# Substitutions in a minibinder against a Pseudonocardiaceae EF-hand domain-containing protein

Target sequence: MSDQLRLDNITRVFTVFDTDGDGEITWDDFDTKARAIGREFDLDGESPEVQGLIEAYREVWEYICGADVDTDDVVVEAEFREAHTTGRLTTEELLEKWLVVTDRAFELVDRDGDGYLDENEFAAMYRGAGVTDPQVAEIAFAAMDVDGDGRLDLPELRAQVQGLFTATDESEKGARLLVGD

Starting binder sequence: LEKLRQYIEELKNAPPEEKLRIIIKIFRQMKEDLKNGADPIEMMRLLEELAAVLERHYEENEANGGKGGMSFLFFFHMMQFLRAIYGILRKRAQ

Predicted starting complex, target first:
Amino acid sequence: MSDQLRLDNITRVFTVFDTDGDGEITWDDFDTKARAIGREFDLDGESPEVQGLIEAYREVWEYICGADVDTDDVVVEAEFREAHTTGRLTTEELLEKWLVVTDRAFELVDRDGDGYLDENEFAAMYRGAGVTDPQVAEIAFAAMDVDGDGRLDLPELRAQVQGLFTATDESEKGARLLVGD
Amino acid sequence: LEKLRQYIEELKNAPPEEKLRIIIKIFRQMKEDLKNGADPIEMMRLLEELAAVLERHYEENEANGGKGGMSFLFFFHMMQFLRAIYGILRKRAQ
Repeated sequence: MSDQLRLDNITRVFTVFDTDGDGEITWDDFDTKARAIGREFDLDGESPEVQGLIEAYREVWEYICGADVDTDDVVVEAEFREAHTTGRLTTEELLEKWLVVTDRAFELVDRDGDGYLDENEFAAMYRGAGVTDPQVAEIAFAAMDVDGDGRLDLPELRAQVQGLFTATDESEKGARLLVGD
Repeated sequence: LEKLRQYIEELKNAPPEEKLRIIIKIFRQMKEDLKNGADPIEMMRLLEELAAVLERHYEENEANGGKGGMSFLFFFHMMQFLRAIYGILRKRAQ
């Protein structure tokens, strides 16, 4: 392998959306996730909370597919990459839309409306979103809850999402980790 | 810190199916050592070693088509956690 960590933002973002790893993104994948998150919190698919999340996912999907694409289309990594290469998709616009998804999911999960998620709520959200290995969710929560107070707020969650979309090979290398504080 | 060092050594040669389990042990041990006031200089050195191991494993995973527990999302979360802990330790060492 090359001497430097090569991390292609486009491939990275695609793998975030393709949680089952089959190389394809479909509307059914997004719709199923939104409804699964709702079910973890006993919310019906027609509830305002679930419908709001579905609408946020739909805006992401329609942006990925373009203006004239049916919801039944399948997007593979090569098409996703080509759309970025031609400038039809930008990471900045995609992040903006994904932060709306983040906001809606947080609002749905924050049952008390107190602005915080505990570890169980976080795990349920990750599980519904297709991150089915509970150990991955455990590590993700631990990484975000650095203070160890057992809860996360929306600014912390948004910051991690922003970092995920904007990370570069150099920002994630061990040397940069230790120097760049 | 002895357990943390042992787990990091175990991770270095772990088969792909064992890496996630070992990383979780490391995660738990890091939090425990931080709470117990482990020597910040020695702990920072171990975290530097761990970062290099994780980066190597991630690079190997990417070369093999992205299988296993070292997806970018997982790697990203690990690096963010290490960065936060390293910052805390650096302040303690001053």

The structures here are computed rather than measured, as is every verdict on whether binding improves, worsens or holds.

## Candidate 1: L20A

L20A is expected to leave binding about the same, so the starting design remains the reference, the best design so far. Leu20, on binder helix 2, rests against target Gln135, which the shorter alanine hardly reaches. That contact seems to contribute little.

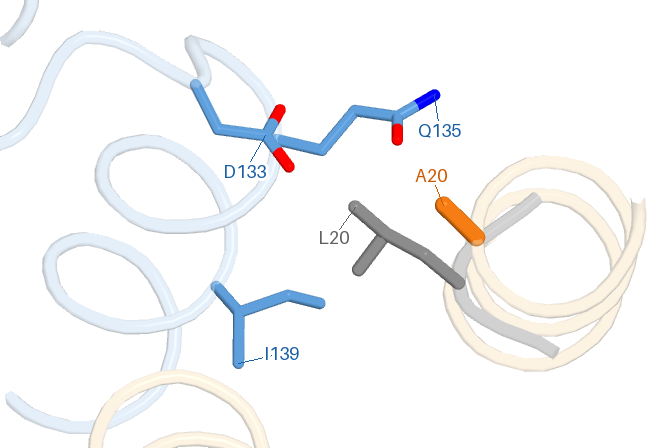
L20A near target Asp133, Gln135 and Ile139, with the old side chain in gray, the new one in orange and target residues in blue. Only one of the repeated predictions is pictured each time, with dashes for its possible hydrogen bonds; the text counts only contacts that most of the models share.

## Candidate 2: F76P

F76P is expected to hurt and is dropped. Phe76, on binder helix 4, lies against target Gly163 and Leu164, while the proline variant cannot be placed reliably on the target. Losing the ring and the backbone NH that supports a helix could both matter, but there are no dependable new contacts to confirm either.

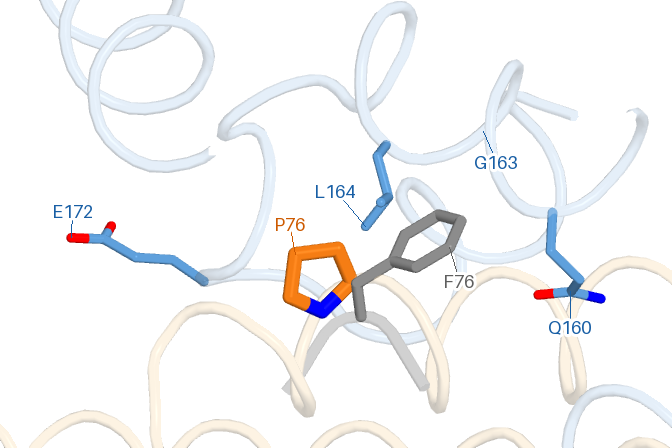
F76P with target Gln160, Gly163, Leu164 and Glu172.

## Candidate 3: F74W/F76H

F74W/F76H is level with the reference by the score and is not kept. On binder helix 4, Trp74 retains the contact with target Val136 but loses Ile139. His76 still covers target Gly163 and Leu164 and adds a hydrogen bond to Glu172. Elsewhere, binder Phe72 gains target Ala167, while binder Phe27 and Glu48 lose Ala142 and Leu178, respectively. The gains and losses may cancel.

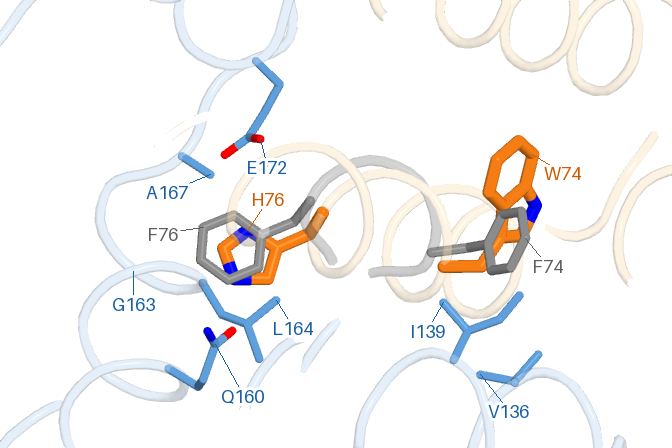
F74W/F76H among target Val136, Ile139, Gly163, Leu164 and Glu172.

## Candidate 4: Q80N

No real change is predicted for Q80N, and the reference stands. Gln80, on binder helix 4, only grazes target Gln160 and Glu172, whereas the shorter asparagine hydrogen-bonds to Gln160. Binder Arg83 meanwhile loses its hydrogen bond to the backbone of target Ser171, possibly offsetting the gain.

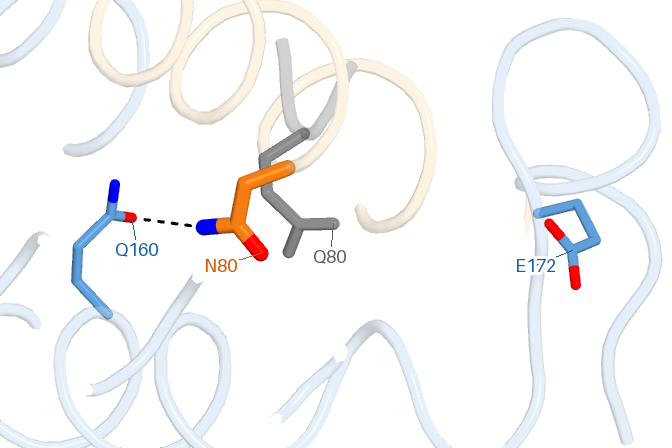
Q80N beside target Gln160 and Glu172.

## Candidate 5: F27I/A52D

F27I/A52D is expected to be a stronger binder and becomes the reference. On binder helix 2, Ile27 keeps the phenylalanine's contacts with target Ile139 and Ala142 but gives up Ala143. On helix 3, Ala52 has no lasting partner, while Asp52 forms a salt bridge with target Arg176.

Binder Leu20 and Ile23 also gain target Ile139, and binder Ile24 gains Glu138, although binder Glu48 and Phe74 lose target Leu178 and Val136, respectively. The charge pair may help, and a smaller residue 27 may let helix 2 settle closer, but neither substitution can be credited alone.

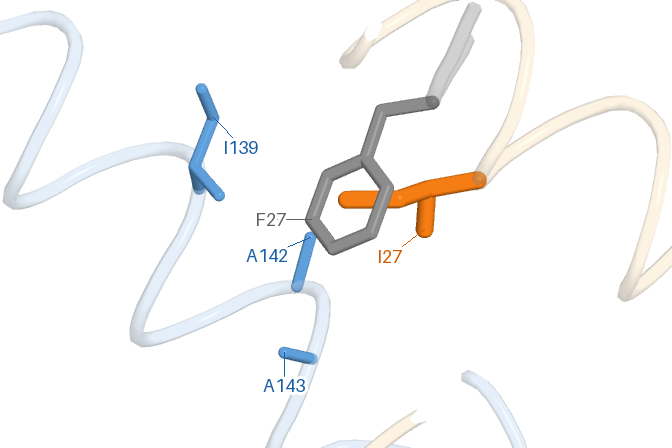
F27I against target Ile139, Ala142 and Ala143.

## Candidate 6: R83L

By the score, R83L is inferior to the new reference, so arginine stays. Arg83, on binder helix 4, hydrogen-bonds to the backbone of target Arg176 and lies along Leu177 and Val179. Leucine only brushes target Leu178, and the binder shifts position. This loop appears to suit a long side chain with a hydrogen-bond donor at its tip.

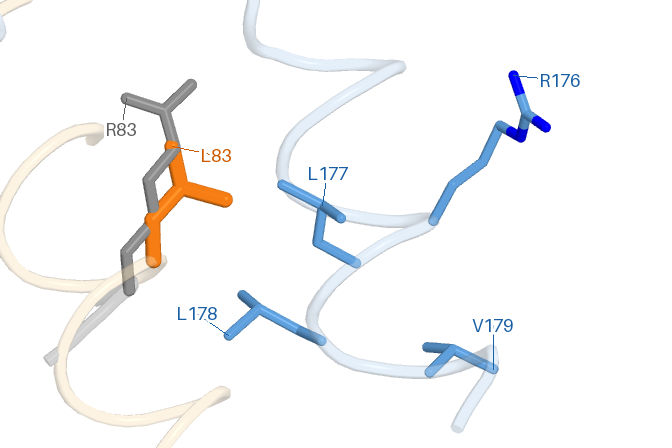
R83L near target Arg176, Leu177, Leu178 and Val179.

## Candidate 7: R21K/E55W

R21K/E55W is expected neither to help nor to hurt and is set aside. On binder helix 2, residue 21 scarcely meets target Gln135 in either form. On helix 3, Glu55 has a salt bridge with target Arg176, which tryptophan trades for packing against Asp169 and Lys173. Binder Phe72 and Phe76 also gain target Glu172 and Ala167, respectively, so added packing may make up for the lost charge pair.

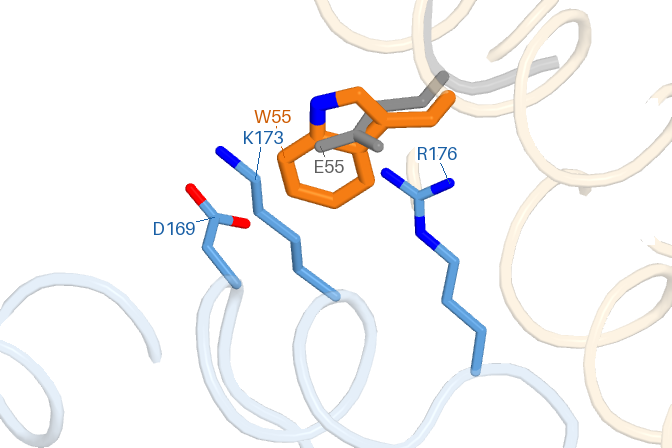
E55W with target Asp169, Lys173 and Arg176.

## Candidate 8: F76Y/H77P

F76Y/H77P roughly ties with the reference by the score and is not adopted. On binder helix 4, Tyr76 keeps target Gln160, Gly163 and Leu164 and extends to Ala167 and Glu172. Pro77 loses the histidine's hydrogen bond to target Tyr126 and its packing against Ala140, and binder Gln80 loses target Gln160. The tyrosine may compensate for the proline, or His77 may matter less than its contacts suggest.

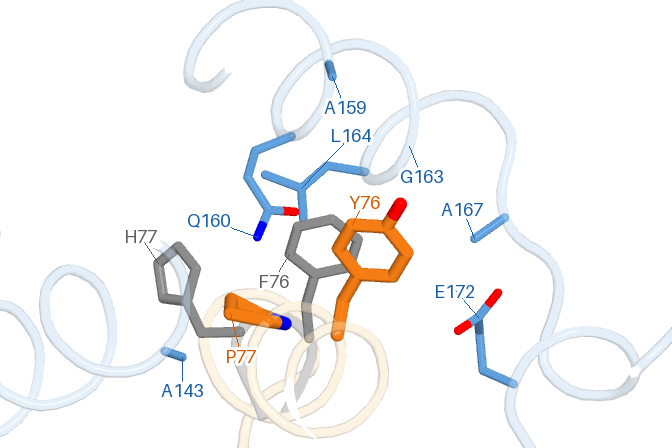
F76Y/H77P among target Ala143, Gln160, Gly163, Leu164, Ala167 and Glu172.

## Candidate 9: F81L/R90P

F81L/R90P is expected to be a weaker binder and is discarded. On binder helix 4, Leu81 meets target Ala143 and Val146 as phenylalanine does, but Pro90 loses the arginine's contact with target Leu178. That loss, or proline's strain on the helix, is a plausible cause, though the smaller residue 81 may share the blame.

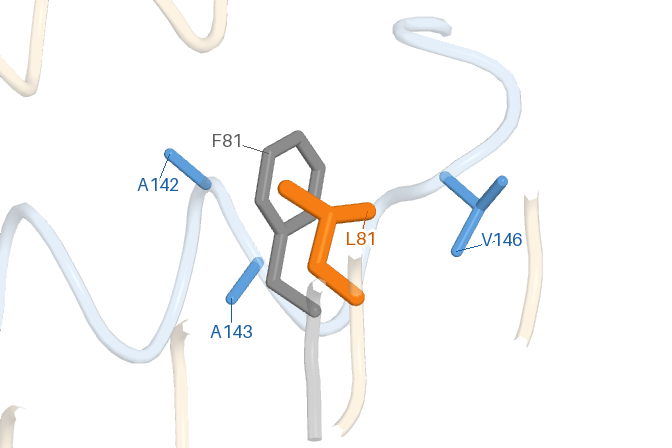
F81L beside target Ala142, Ala143 and Val146.

## Candidate 10: H77P/R83P

Together, H77P/R83P are expected to hurt, leaving the reference unchanged. Binder Pro77 still touches target Ala140 but cannot hydrogen-bond to Tyr126. Binder Pro83 gives up the arginine's hold on target Arg176, Leu177 and Val179, and the binder moves. Since R83L alone is also unfavorable, losing Arg83 may be enough, although two prolines could also distort helix 4.

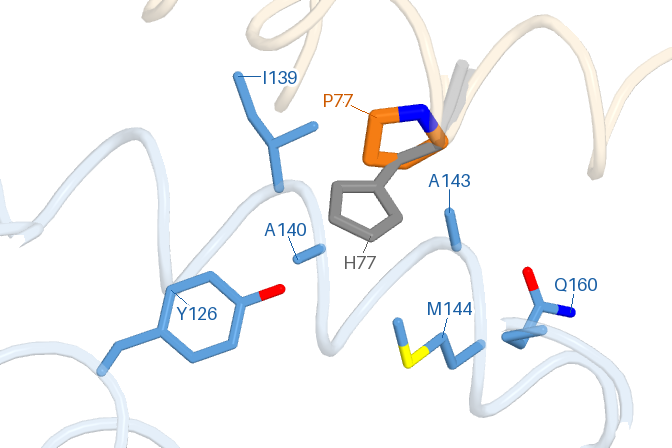
H77P near target Tyr126, Ile139, Ala140 and Ala143.

## Candidate 11: A84T

Predicted binding holds steady with A84T, which is not carried forward. On binder helix 4, the larger threonine turns a glancing contact with target Val146 into proper packing. Binder Gln80 loses target Gln160 at the same time, perhaps erasing any benefit.

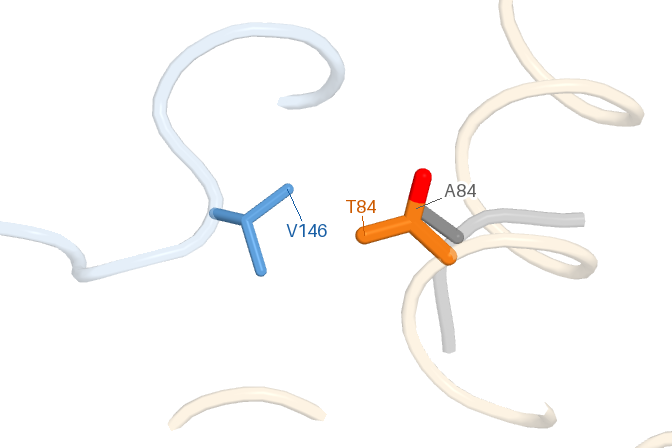
A84T next to target Val146.

## Candidate 12: I23L

I23L makes little difference by the score, so isoleucine remains. Ile23, on binder helix 2, sits against target Ile139, and the differently branched leucine barely reaches it. Several other binder residues cover Ile139, which may make this contact dispensable.

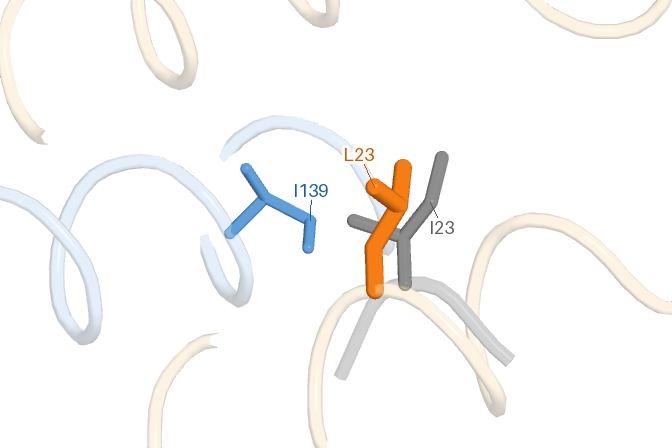
I23L next to target Ile139.

## Candidate 13: K31L

A weaker binder is expected from K31L, and it is rejected. Lys31, on binder helix 2, hydrogen-bonds to the backbone of target Ala142 and Asp145 and leans on Val146. Leucine makes no consistent contact, and binder Leu20 and Phe76 lose target Ile139 and Gln160, respectively. Lysine's amino group probably secures backbone carbonyls where a target helix runs into a loop, which a hydrocarbon side chain cannot do.

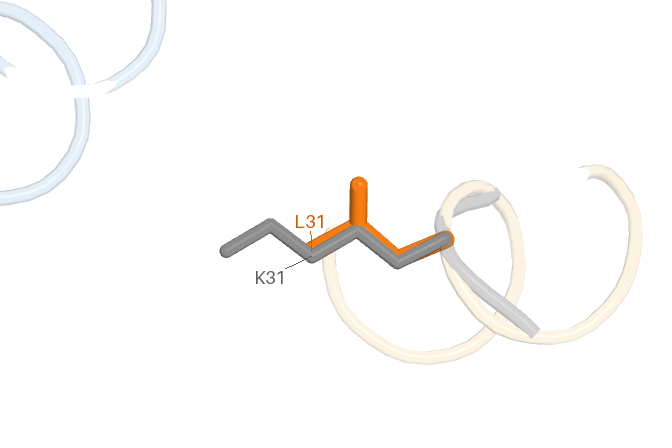
K31L with the old binder laid onto the new pose, and no target residue close enough to be drawn.

## Candidate 14: F74V

F74V is expected to be a far stronger binder and takes over as the reference. On binder helix 4, Phe74 contacts target Ile139, while valine reaches both Val136 and Ile139. Binder Phe76 loses target Gln160. A compact, branched side chain plausibly fits this aliphatic patch better than a ring, consistent with the lack of gain from F74W/F76H. Still, the modest contact changes do not fully explain so large an effect.

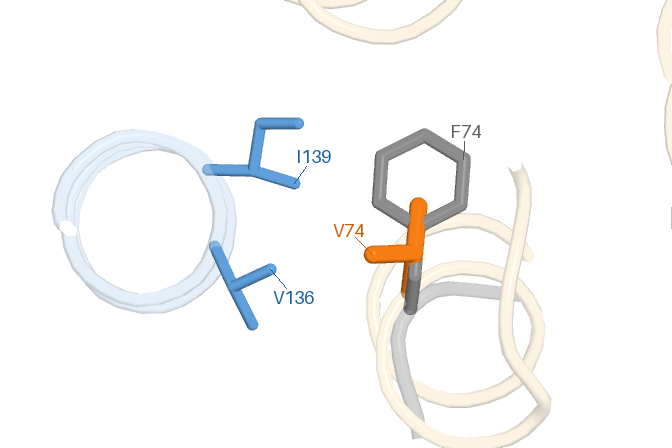
F74V against target Val136 and Ile139.

## Candidate 15: D52N/L73V

D52N/L73V is inferior by the score, and neither substitution is kept. On binder helix 3, neutral Asn52 loses the salt bridge to target Arg176. Binder Ala51 and Glu55 also let go of that arginine, with Glu55 turning to target Lys173 and Gly174. On helix 4, Leu73 spans target Val131 and Val136, while the shorter valine just skims Val136. Either loss could account for the decline.

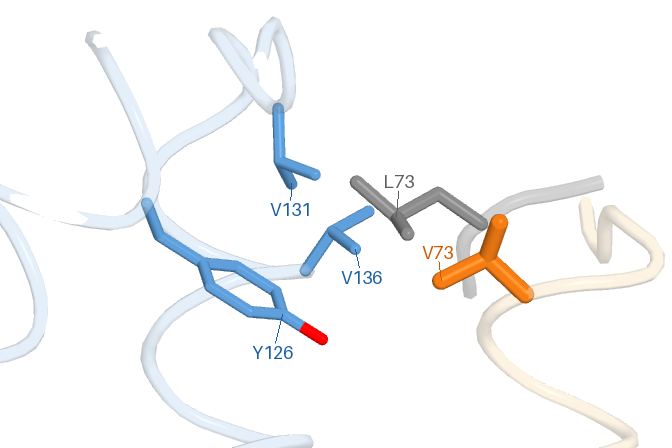
L73V with target Tyr126, Val131 and Val136.

## Candidate 16: Y58F

Y58F is expected to preserve binding and does not replace the reference. Tyr58, on binder helix 3, has no persistent target contact. Without the hydroxyl, the ring rests against target Arg12, but this apparently adds little.

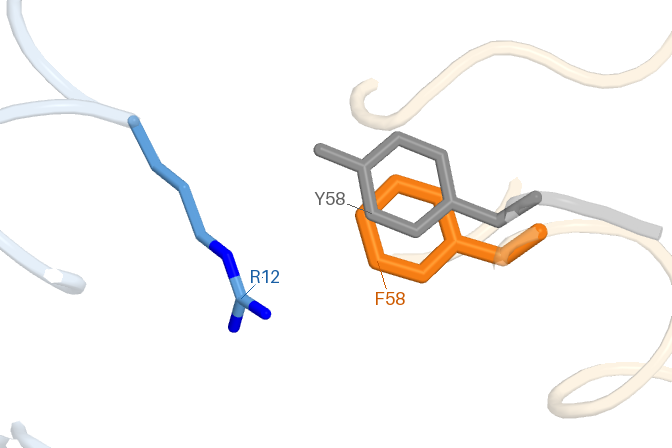
Y58F beside target Arg12.

## Candidate 17: I27L

The score hardly separates I27L from the reference, which keeps isoleucine. On binder helix 2, leucine retains target Ile139 and exchanges Ala142 for Ala143, while binder Lys31 loses its packing with target Val146. Either aliphatic shape seems acceptable here.

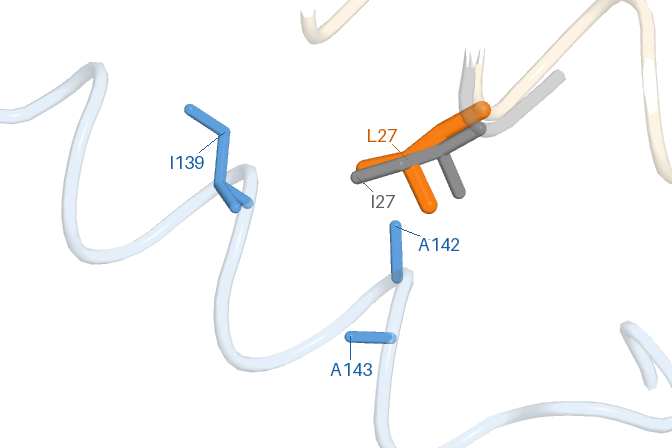
I27L against target Ile139, Ala142 and Ala143.

## The design with F27I/A52D/F74V

The best design overall carries F27I/A52D/F74V. It is expected to be a far stronger binder than the start, and its interface is modelled with confidence.

Final binder sequence: LEKLRQYIEELKNAPPEEKLRIIIKIIRQMKEDLKNGADPIEMMRLLEELADVLERHYEENEANGGKGGMSFLVFFHMMQFLRAIYGILRKRAQ

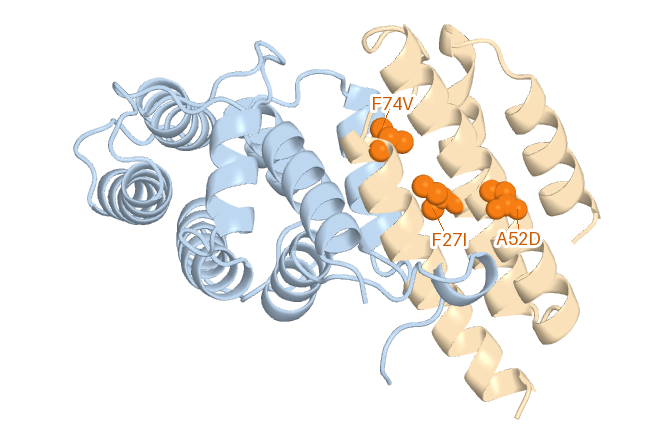
The whole final complex, with the target in pale blue, the binder in pale orange and the side chains of F27I/A52D/F74V as orange spheres.

## What this target wants from a binder

The predictions favor well-fitted hydrophobic side chains over target Val136, Ile139, Ala142 and Ala143. Valine at binder position 74 has the clearest support, since it gives a large predicted gain alone. Isoleucine or leucine suits position 27. Binder Leu73 covers target Val131 and Val136, and binder Phe81 covers Ala143 and Val146. At position 76, the tolerated variants all keep a ring over target Gly163 and Leu164.

Around this core, the predictions favor specific polar partners. Binder Lys31 and Arg83 donate hydrogen bonds to the target backbone, and leucine at either position is expected to hurt. An acid at binder position 52, facing target Arg176, also looks favorable, though that evidence comes only from paired substitutions. Binder His77 pairs with target Tyr126, and binder Arg90 with Asp181, but their separate value is untested.

The predictions argue against stripping the donors at positions 31 and 83, or neutralizing Asp52 while shortening Leu73. They also discourage proline in helix 4, where only F76Y/H77P breaks even. Extra contacts at binder positions 58, 80 and 84 bring no predicted gain, so a new contact alone is a poor reason to keep a substitution.